Interviewer: The target is Holliday junction resolvase.

Target sequence: MIFIAGNTPSSKNSKRIITITNKKTGKKTTRLINSEVTEKYIKTSKTDWILNKRNFLKMLENKEKPYKIELFFIRDSRRRFDYINAAQIIFDLMQEYDYIEDDDSTNVIPIFKGFEVDKAKAGVEIRVL

Starting binder: SEDVRLLTNIAEKLRNDGAEIAEQIASPQGDLEDIREMIQEFGLVAAVFLEKFDEYEAKLAAQ

This is the structural model for those sequences.
Amino acid sequence: MIFIAGNTPSSKNSKRIITITNKKTGKKTTRLINSEVTEKYIKTSKTDWILNKRNFLKMLENKEKPYKIELFFIRDSRRRFDYINAAQIIFDLMQEYDYIEDDDSTNVIPIFKGFEVDKAKAGVEIRVL
Amino acid sequence: SEDVRLLTNIAEKLRNDGAEIAEQIASPQGDLEDIREMIQEFGLVAAVFLEKFDEYEAKLAAQ
Repeated sequence: MIFIAGNTPSSKNSKRIITITNKKTGKKTTRLINSEVTEKYIKTSKTDWILNKRNFLKMLENKEKPYKIELFFIRDSRRRFDYINAAQIIFDLMQEYDYIEDDDSTNVIPIFKGFEVDKAKAGVEIRVL
Repeated sequence: SEDVRLLTNIAEKLRNDGAEIAEQIASPQGDLEDIREMIQEFGLVAAVFLEKFDEYEAKLAAQ
């Protein structure tokens, strides 16, 4: 089991779309950007992602794709949260740090163990079953 | 202290990761691409080690 500290961003506003207008032509393009909460989480979780990678890869040894990756969330409050949004951030970062090749159906089966509330210990426990 | 414990744990991790790299280099089954990746990860852990040492040093200076 590995642990990534910090309350996992889970609101539907964890990512947002912005419109960029070319001032010369008036042409509009759209980009997907992270919210401030998500950007802070990405920055502060970097240490844990780097330190836990070898241990995670060892949990993959002698296992075959798709990997059964179990998530248990420790929330910083009793506010309702969306498991799917929280999981998306975790799998995006696991892909970013090369824990997994991709988060598609050939690579990963996500498993939600559930959650608890403990503000002092907020984070996500990650297991490979 | 908790900071000293963290720094000690990272140092121990680097020692163990270095030993694993040495074993893979010496092994006839060692994959050179995997060894390269292990060395790259070692470098990232070392950078985190220095970052955490700088934070600890700053805390001491603030006392």

Every structure and binding outcome here is a computed prediction, not a measurement.

What does tyrosine in place of Val48, in the binder's second helix, do?

Designer: The starting binder has no reliable placement on the target, so Val48 has no contacts to assign. The mutant ranks lower and is dropped. Its placement is also uncertain, leaving the result unexplained.

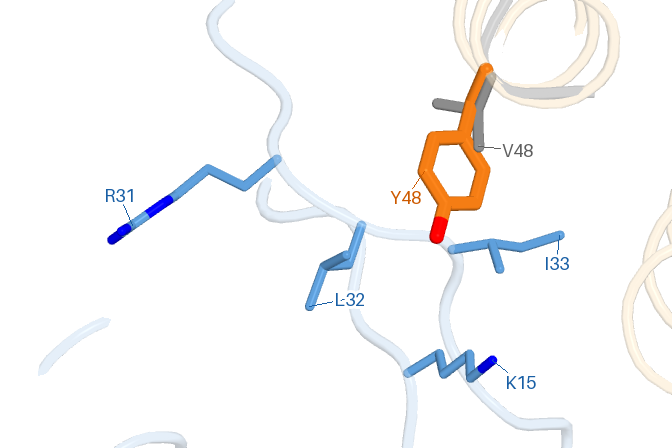
Tyrosine in place of binder Val48 near target Lys15, Arg31, Leu32 and Ile33, with the old side chain overlaid in gray, the new one orange and target residues blue. Only one of the repeated predictions is pictured each time, with dashes for its possible hydrogen bonds; the discussion ignores those that don't recur across predictions.

Interviewer: And aspartate in place of Glu41, on the same helix?

Designer: Glu41 likewise has no dependable contacts. Computed binding goes up, and this becomes the parent sequence. Asp41 rests against target Lys53 and forms a salt bridge with it; the shorter acid may suit this placement.

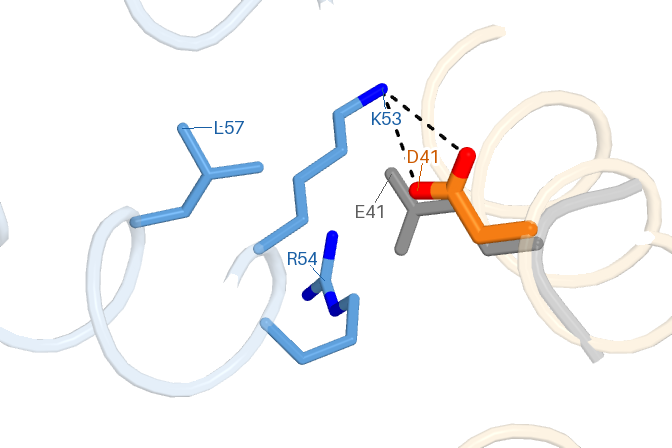
Aspartate in place of binder Glu41, with target Lys53, Arg54 and Leu57.

Interviewer: What about histidine in place of Asp17, with glutamate in place of both Asp34 and Asp41?

Designer: Asp17, in the first helix, grazes target Arg54. In the second, Asp34 has no stable partner and Asp41 pairs with target Lys53. Computed binding rises sharply, and all three substitutions carry forward.

The binder repositions. His17 lies against target Leu51, Glu34 forms salt bridges with target Arg54 and Lys58, and the restored Glu41 pairs with that same arginine. Binder Glu2, Leu6 and Ile10 now meet target Lys40, Thr44 and Thr47 respectively, while binder Ile10 and Lys13 leave target Leu51 and binder Glu20 leaves target Lys58. The longer acids may favor this arrangement, but no substitution can be credited alone.

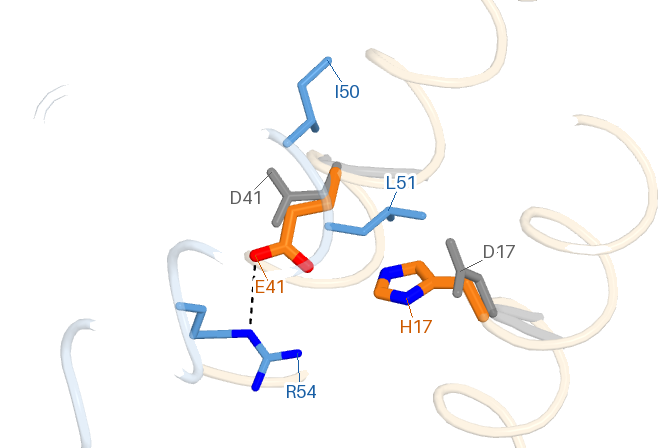
Glutamate in place of binder Asp41 and histidine in place of Asp17, with target Ile50, Leu51 and Arg54.

Interviewer: How about tryptophan in place of Glu34, tyrosine in place of Met38 and phenylalanine in place of Glu41?

Designer: The old residues all contact target Arg54 from the second helix. This mutant ranks far lower and has no convincing placement. Lost charge pairing and added bulk are both plausible causes.

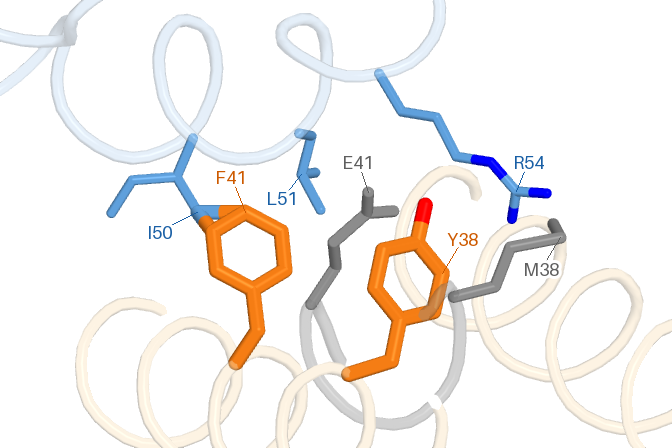
Phenylalanine in place of binder Glu41 and tyrosine in place of Met38, with target Ile50, Leu51 and Arg54.

Interviewer: And phenylalanine in place of His17, valine in place of Glu34 and methionine in place of Leu44?

Designer: His17 touches target Leu51, Glu34 pairs with target Arg54 and Lys58, and Leu44, in the second helix, meets target Ile50. Computed binding goes down, so the parent sequence stays.

Met44 keeps the leucine's contact, Phe17 moves to target Arg54, and Val34 has no lasting partner. The binder shifts, giving up its contacts from Glu2, Leu6 and Ile10 to target Lys40, Thr44 and Thr47. Its Glu20 takes over Glu34's salt bridges, apparently without making up the loss.

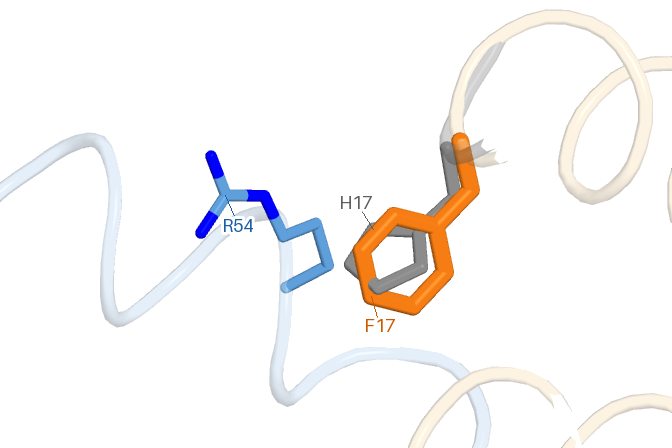
Phenylalanine in place of binder His17, with target Arg54.

Interviewer: What happens with asparagine in place of Glu2, glutamine in place of Met38 and tryptophan in place of Glu41?

Designer: Glu2, early in the first helix, pairs with target Lys40, while the others contact target Arg54. The combination is predicted to diminish binding greatly, and no trustworthy placement remains. Removing acids from both ends of the interface may contribute, though the effects cannot be separated.

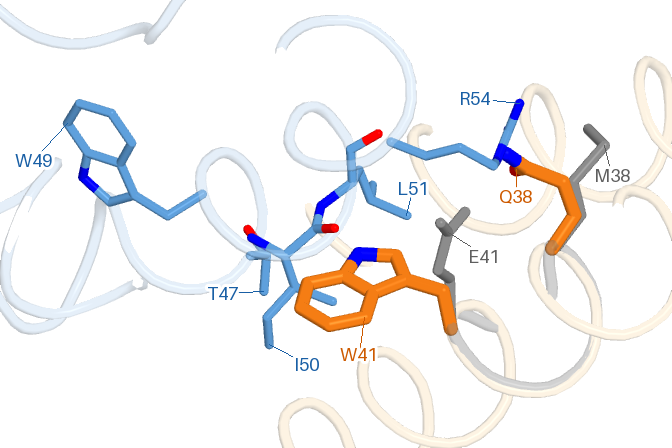
Tryptophan in place of binder Glu41 and glutamine in place of Met38, overlaid on the parent's pose, with target Thr47, Trp49, Ile50, Leu51 and Arg54.

Interviewer: What about serine in place of Glu41, alone?

Designer: Glu41 forms a salt bridge with target Arg54. Computed binding falls steeply. Ser41 only brushes target Ile50 and Leu51, and binder Glu34 stops packing against the arginine. This suggests that Glu41 also holds the arginine where Glu34 can lie against it.

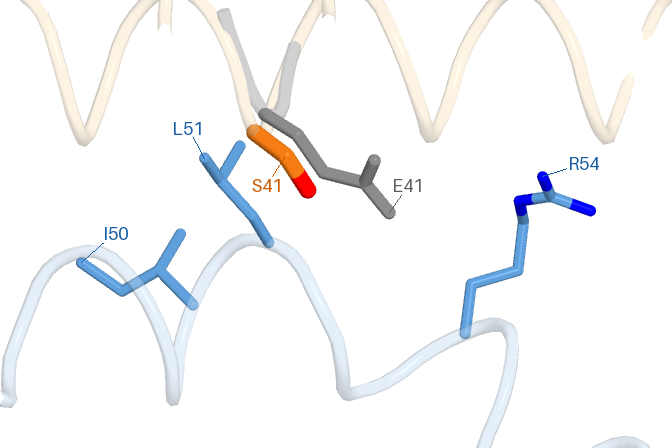
Serine in place of binder Glu41, with target Ile50, Leu51 and Arg54.

Interviewer: And valine in place of Met38?

Designer: Met38 lies against target Arg54. The mutant ranks much lower. Val38 still touches the arginine, but the binder shifts, and its first helix trades contacts with target Lys40, Thr44 and Thr47 for others at Leu51 and Arg54. A short, branched side chain may be unable to support the earlier arrangement.

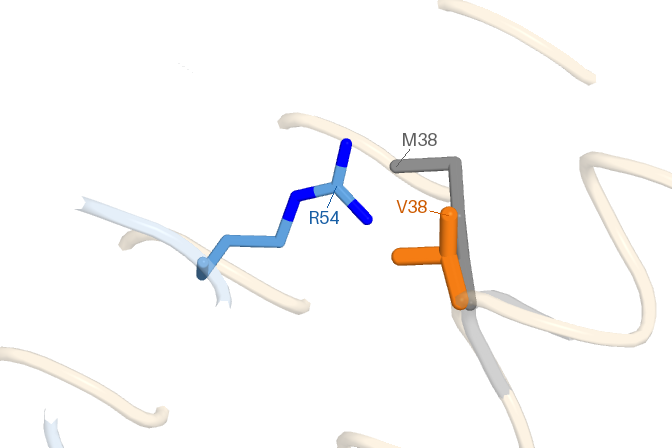
Valine in place of binder Met38, with target Arg54.

Interviewer: How does asparagine in place of Glu34 fare?

Designer: Glu34 rests on target Arg54 and pairs with both it and Lys58. Predicted binding goes down. Asn34 hydrogen-bonds to the arginine, and binder Glu2 gains packing against target Lys40, but these probably cannot replace the lost salt bridges.

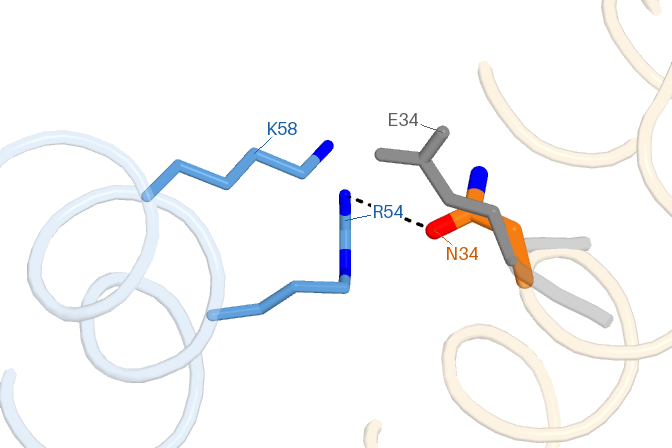
Asparagine in place of binder Glu34, with target Arg54 and Lys58.

Interviewer: What about glutamine in place of Glu2, arginine in place of Lys13 and leucine in place of Val45?

Designer: In the first helix, Glu2 pairs with target Lys40, and Lys13 hydrogen-bonds to target Thr47 and pairs with target Asp48. Val45, in the second, nestles among target Thr47, Ile50 and Leu51. Computed binding drops heavily, and the placement becomes unreliable. Lost charge or crowding by the leucine could be responsible, but neither is isolated here.

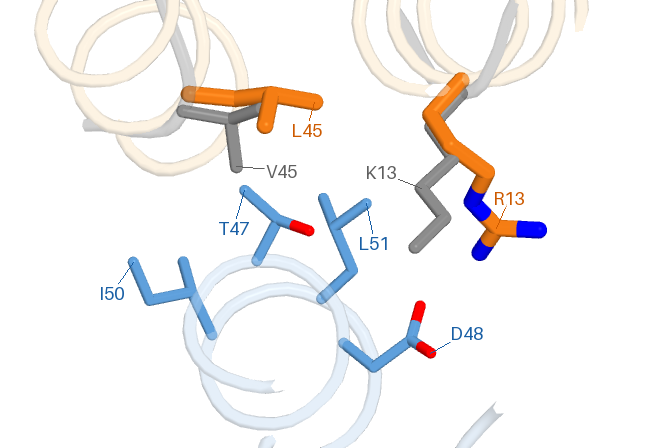
Arginine in place of binder Lys13 and leucine in place of Val45, overlaid on the parent's pose, with target Thr47, Asp48, Ile50 and Leu51.

Interviewer: And lysine in place of Val45?

Designer: Val45 covers that largely nonpolar patch of target Thr47, Ile50 and Leu51. The mutant ranks far lower, with no credible docking. A long, charged side chain probably fits poorly there and is costly to bury.

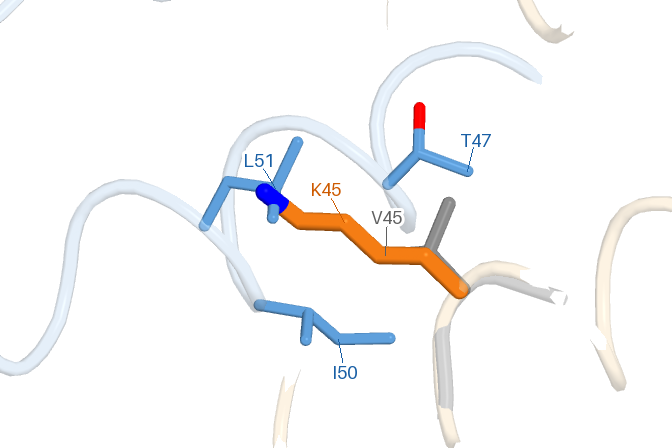
Lysine in place of binder Val45, overlaid on the parent's pose, with target Thr47, Ile50 and Leu51.

Interviewer: What does alanine in place of Met38 do?

Designer: Met38 supplies packing against target Arg54. The substitution is predicted to diminish binding severely. Ala38 scarcely reaches the arginine, and binder Glu34 loses its packing there too, suggesting that methionine helps position it.

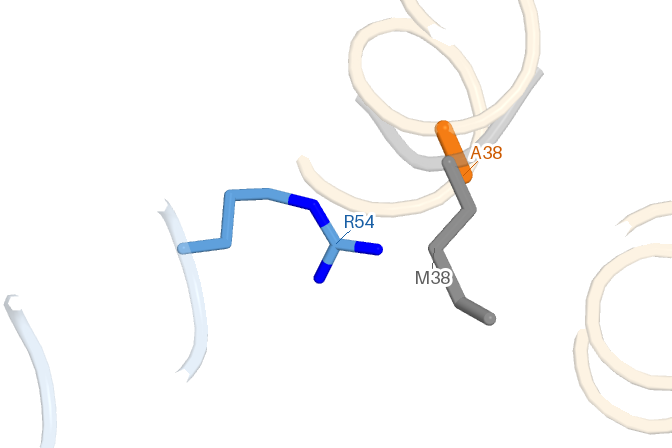
Alanine in place of binder Met38, with target Arg54.

Interviewer: And glutamine in place of Glu41?

Designer: Glu41 pairs with target Arg54, and glutamine is about the same size but neutral. Computed binding goes far down. Gln41 merely skims target Ile50, Leu51 and Arg54, and binder Glu34 again loses its packing. Together with the serine mutant, this suggests that the negative charge matters and length alone is insufficient.

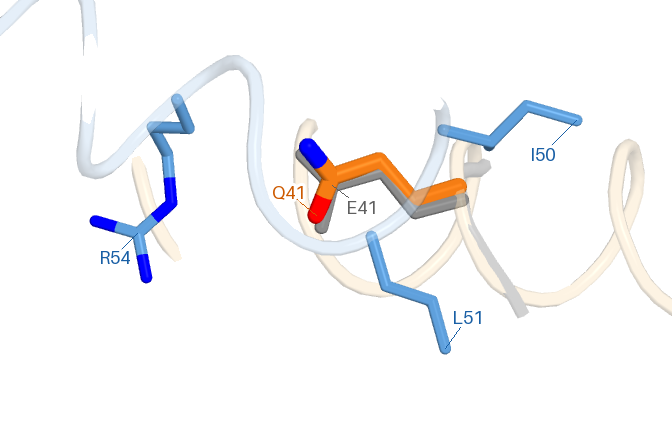
Glutamine in place of binder Glu41, with target Ile50, Leu51 and Arg54.

Interviewer: How about arginine in place of Lys52?

Designer: Lys52, farther along the second helix, makes only glancing contact with target Lys43. The substitution is predicted to boost binding and joins the parent sequence.

Arg52 lies against target Lys43 and hydrogen-bonds to its backbone. Binder Glu55 gains a salt bridge with that lysine, and binder Glu2 gains packing on target Lys40. Arginine's longer reach and broad hydrogen-bonding tip probably help secure this end of the interface.

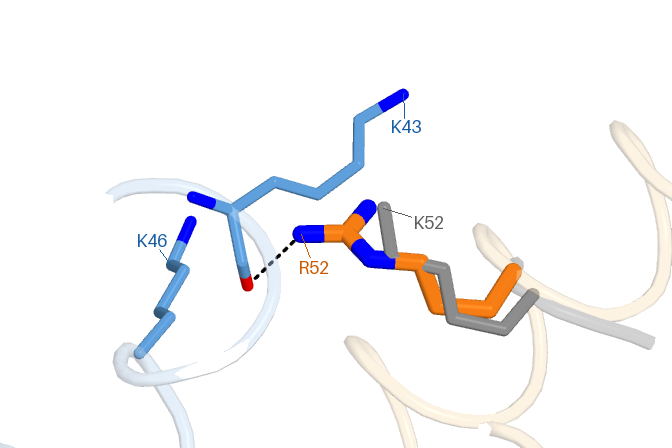
Arginine in place of binder Lys52, with target Lys43 and Lys46.

Interviewer: What about leucine in place of Glu37?

Designer: Glu37, in the second helix, leans on target Arg54 without a salt bridge. Computed binding is essentially unchanged, so glutamate stays. Leu37 makes the same contact, suggesting that packing here does not require a charge.

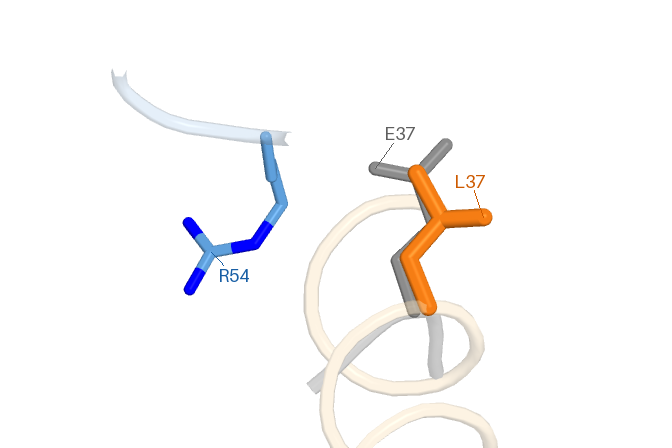
Leucine in place of binder Glu37, with target Arg54.

Interviewer: And phenylalanine in place of Met38?

Designer: Met38 still rests on target Arg54 in the parent sequence. The mutant ranks far lower. Phe38 also rests there, so the contacts do not explain the drop. With valine and alanine faring badly too, methionine's mix of length and flexibility may be what fits.

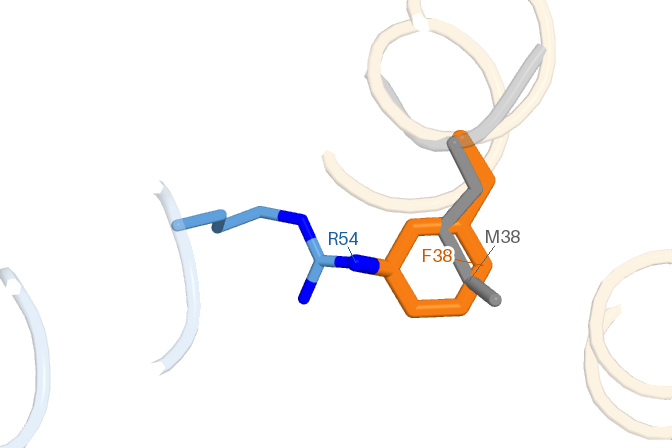
Phenylalanine in place of binder Met38, with target Arg54.

Interviewer: What happens with aspartate in place of Glu55?

Designer: Glu55, late in the second helix, pairs with target Lys43. Predicted binding holds about level, and the parent sequence is kept. Asp55 preserves the salt bridge, so either acid seems able to reach the flexible lysine.

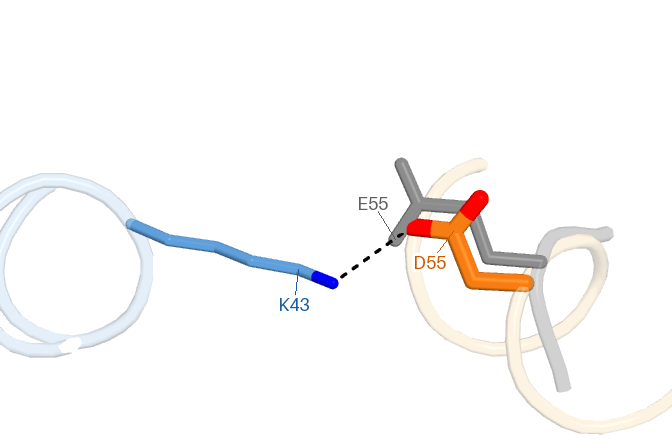
Aspartate in place of binder Glu55, with target Lys43.

Interviewer: And alanine in place of Lys13, lysine in place of Glu34 and isoleucine in place of Glu41?

Designer: Lys13 pairs with target Asp48, Glu34 with target Arg54 and Lys58, and Glu41 with target Arg54. Computed binding goes down sharply.

Ala13 hardly meets target Leu51, Lys34 pairs with target Glu61, and Ile41 sits against target Lys53 and Arg54. The binder shifts, and its Glu2 and Leu6 leave target Lys40 and Thr44. The new contacts probably cannot offset the lost salt bridges, though each substitution's share is unknown.

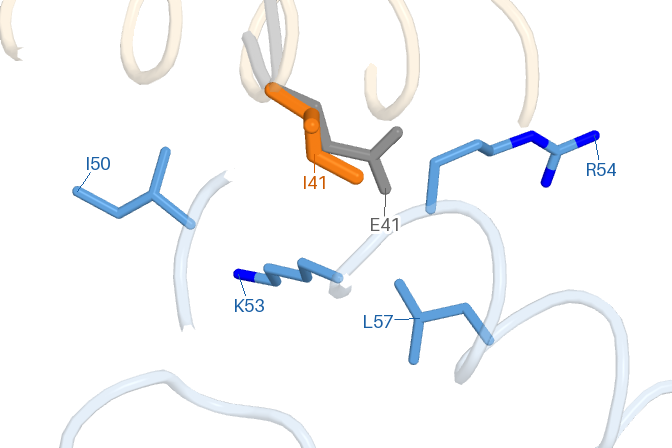
Isoleucine in place of binder Glu41, with target Ile50, Lys53, Arg54 and Leu57.

Interviewer: Which design ranks highest overall?

Designer: The one with histidine in place of Asp17, glutamate in place of Asp34 and arginine in place of Lys52, with position 41 back at its original glutamate. It ranks far higher than the start, and its interface is confidently predicted.

Final binder: SEDVRLLTNIAEKLRNHGAEIAEQIASPQGDLEEIREMIQEFGLVAAVFLERFDEYEAKLAAQ

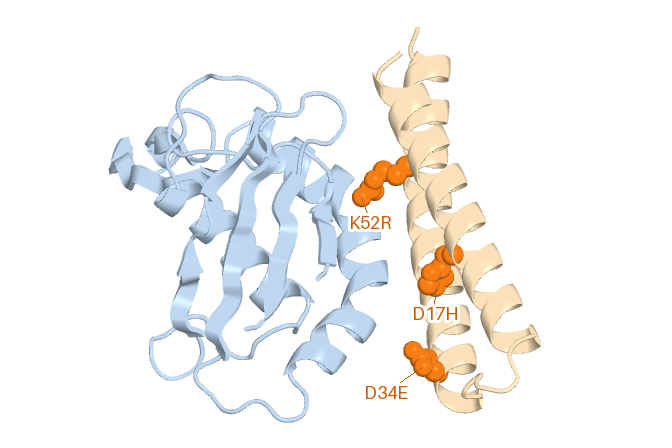
The whole final complex, with the target pale blue, the binder pale orange and side chains that differ from the start as orange spheres.

Interviewer: What does this target want from a binder?

Designer: The predictions favor a nonpolar center flanked by complementary charges. Binder Leu44, Val45 and Val48 cover the target's helical surface at Lys46, Thr47, Ile50 and Leu51. Alongside them, binder Leu6, Ile10 and His17 meet target Thr44, Thr47 and Leu51, and binder Lys13 pairs with target Asp48, although no single substitution tests these first-helix contacts.

At one end, target Arg54 and Lys58 favor glutamate at binder position 34, with Glu41 and the flexible Met38 also engaging the arginine. At the other, binder Arg52 and either acid at position 55 engage target Lys43, while binder Glu2 pairs with target Lys40. Binder position 37 accepts leucine as readily as glutamate.

In the binder, the predictions argue against removing the negative charge at 34 or 41, putting a short or aromatic side chain at 38, and placing lysine in the nonpolar center at 45.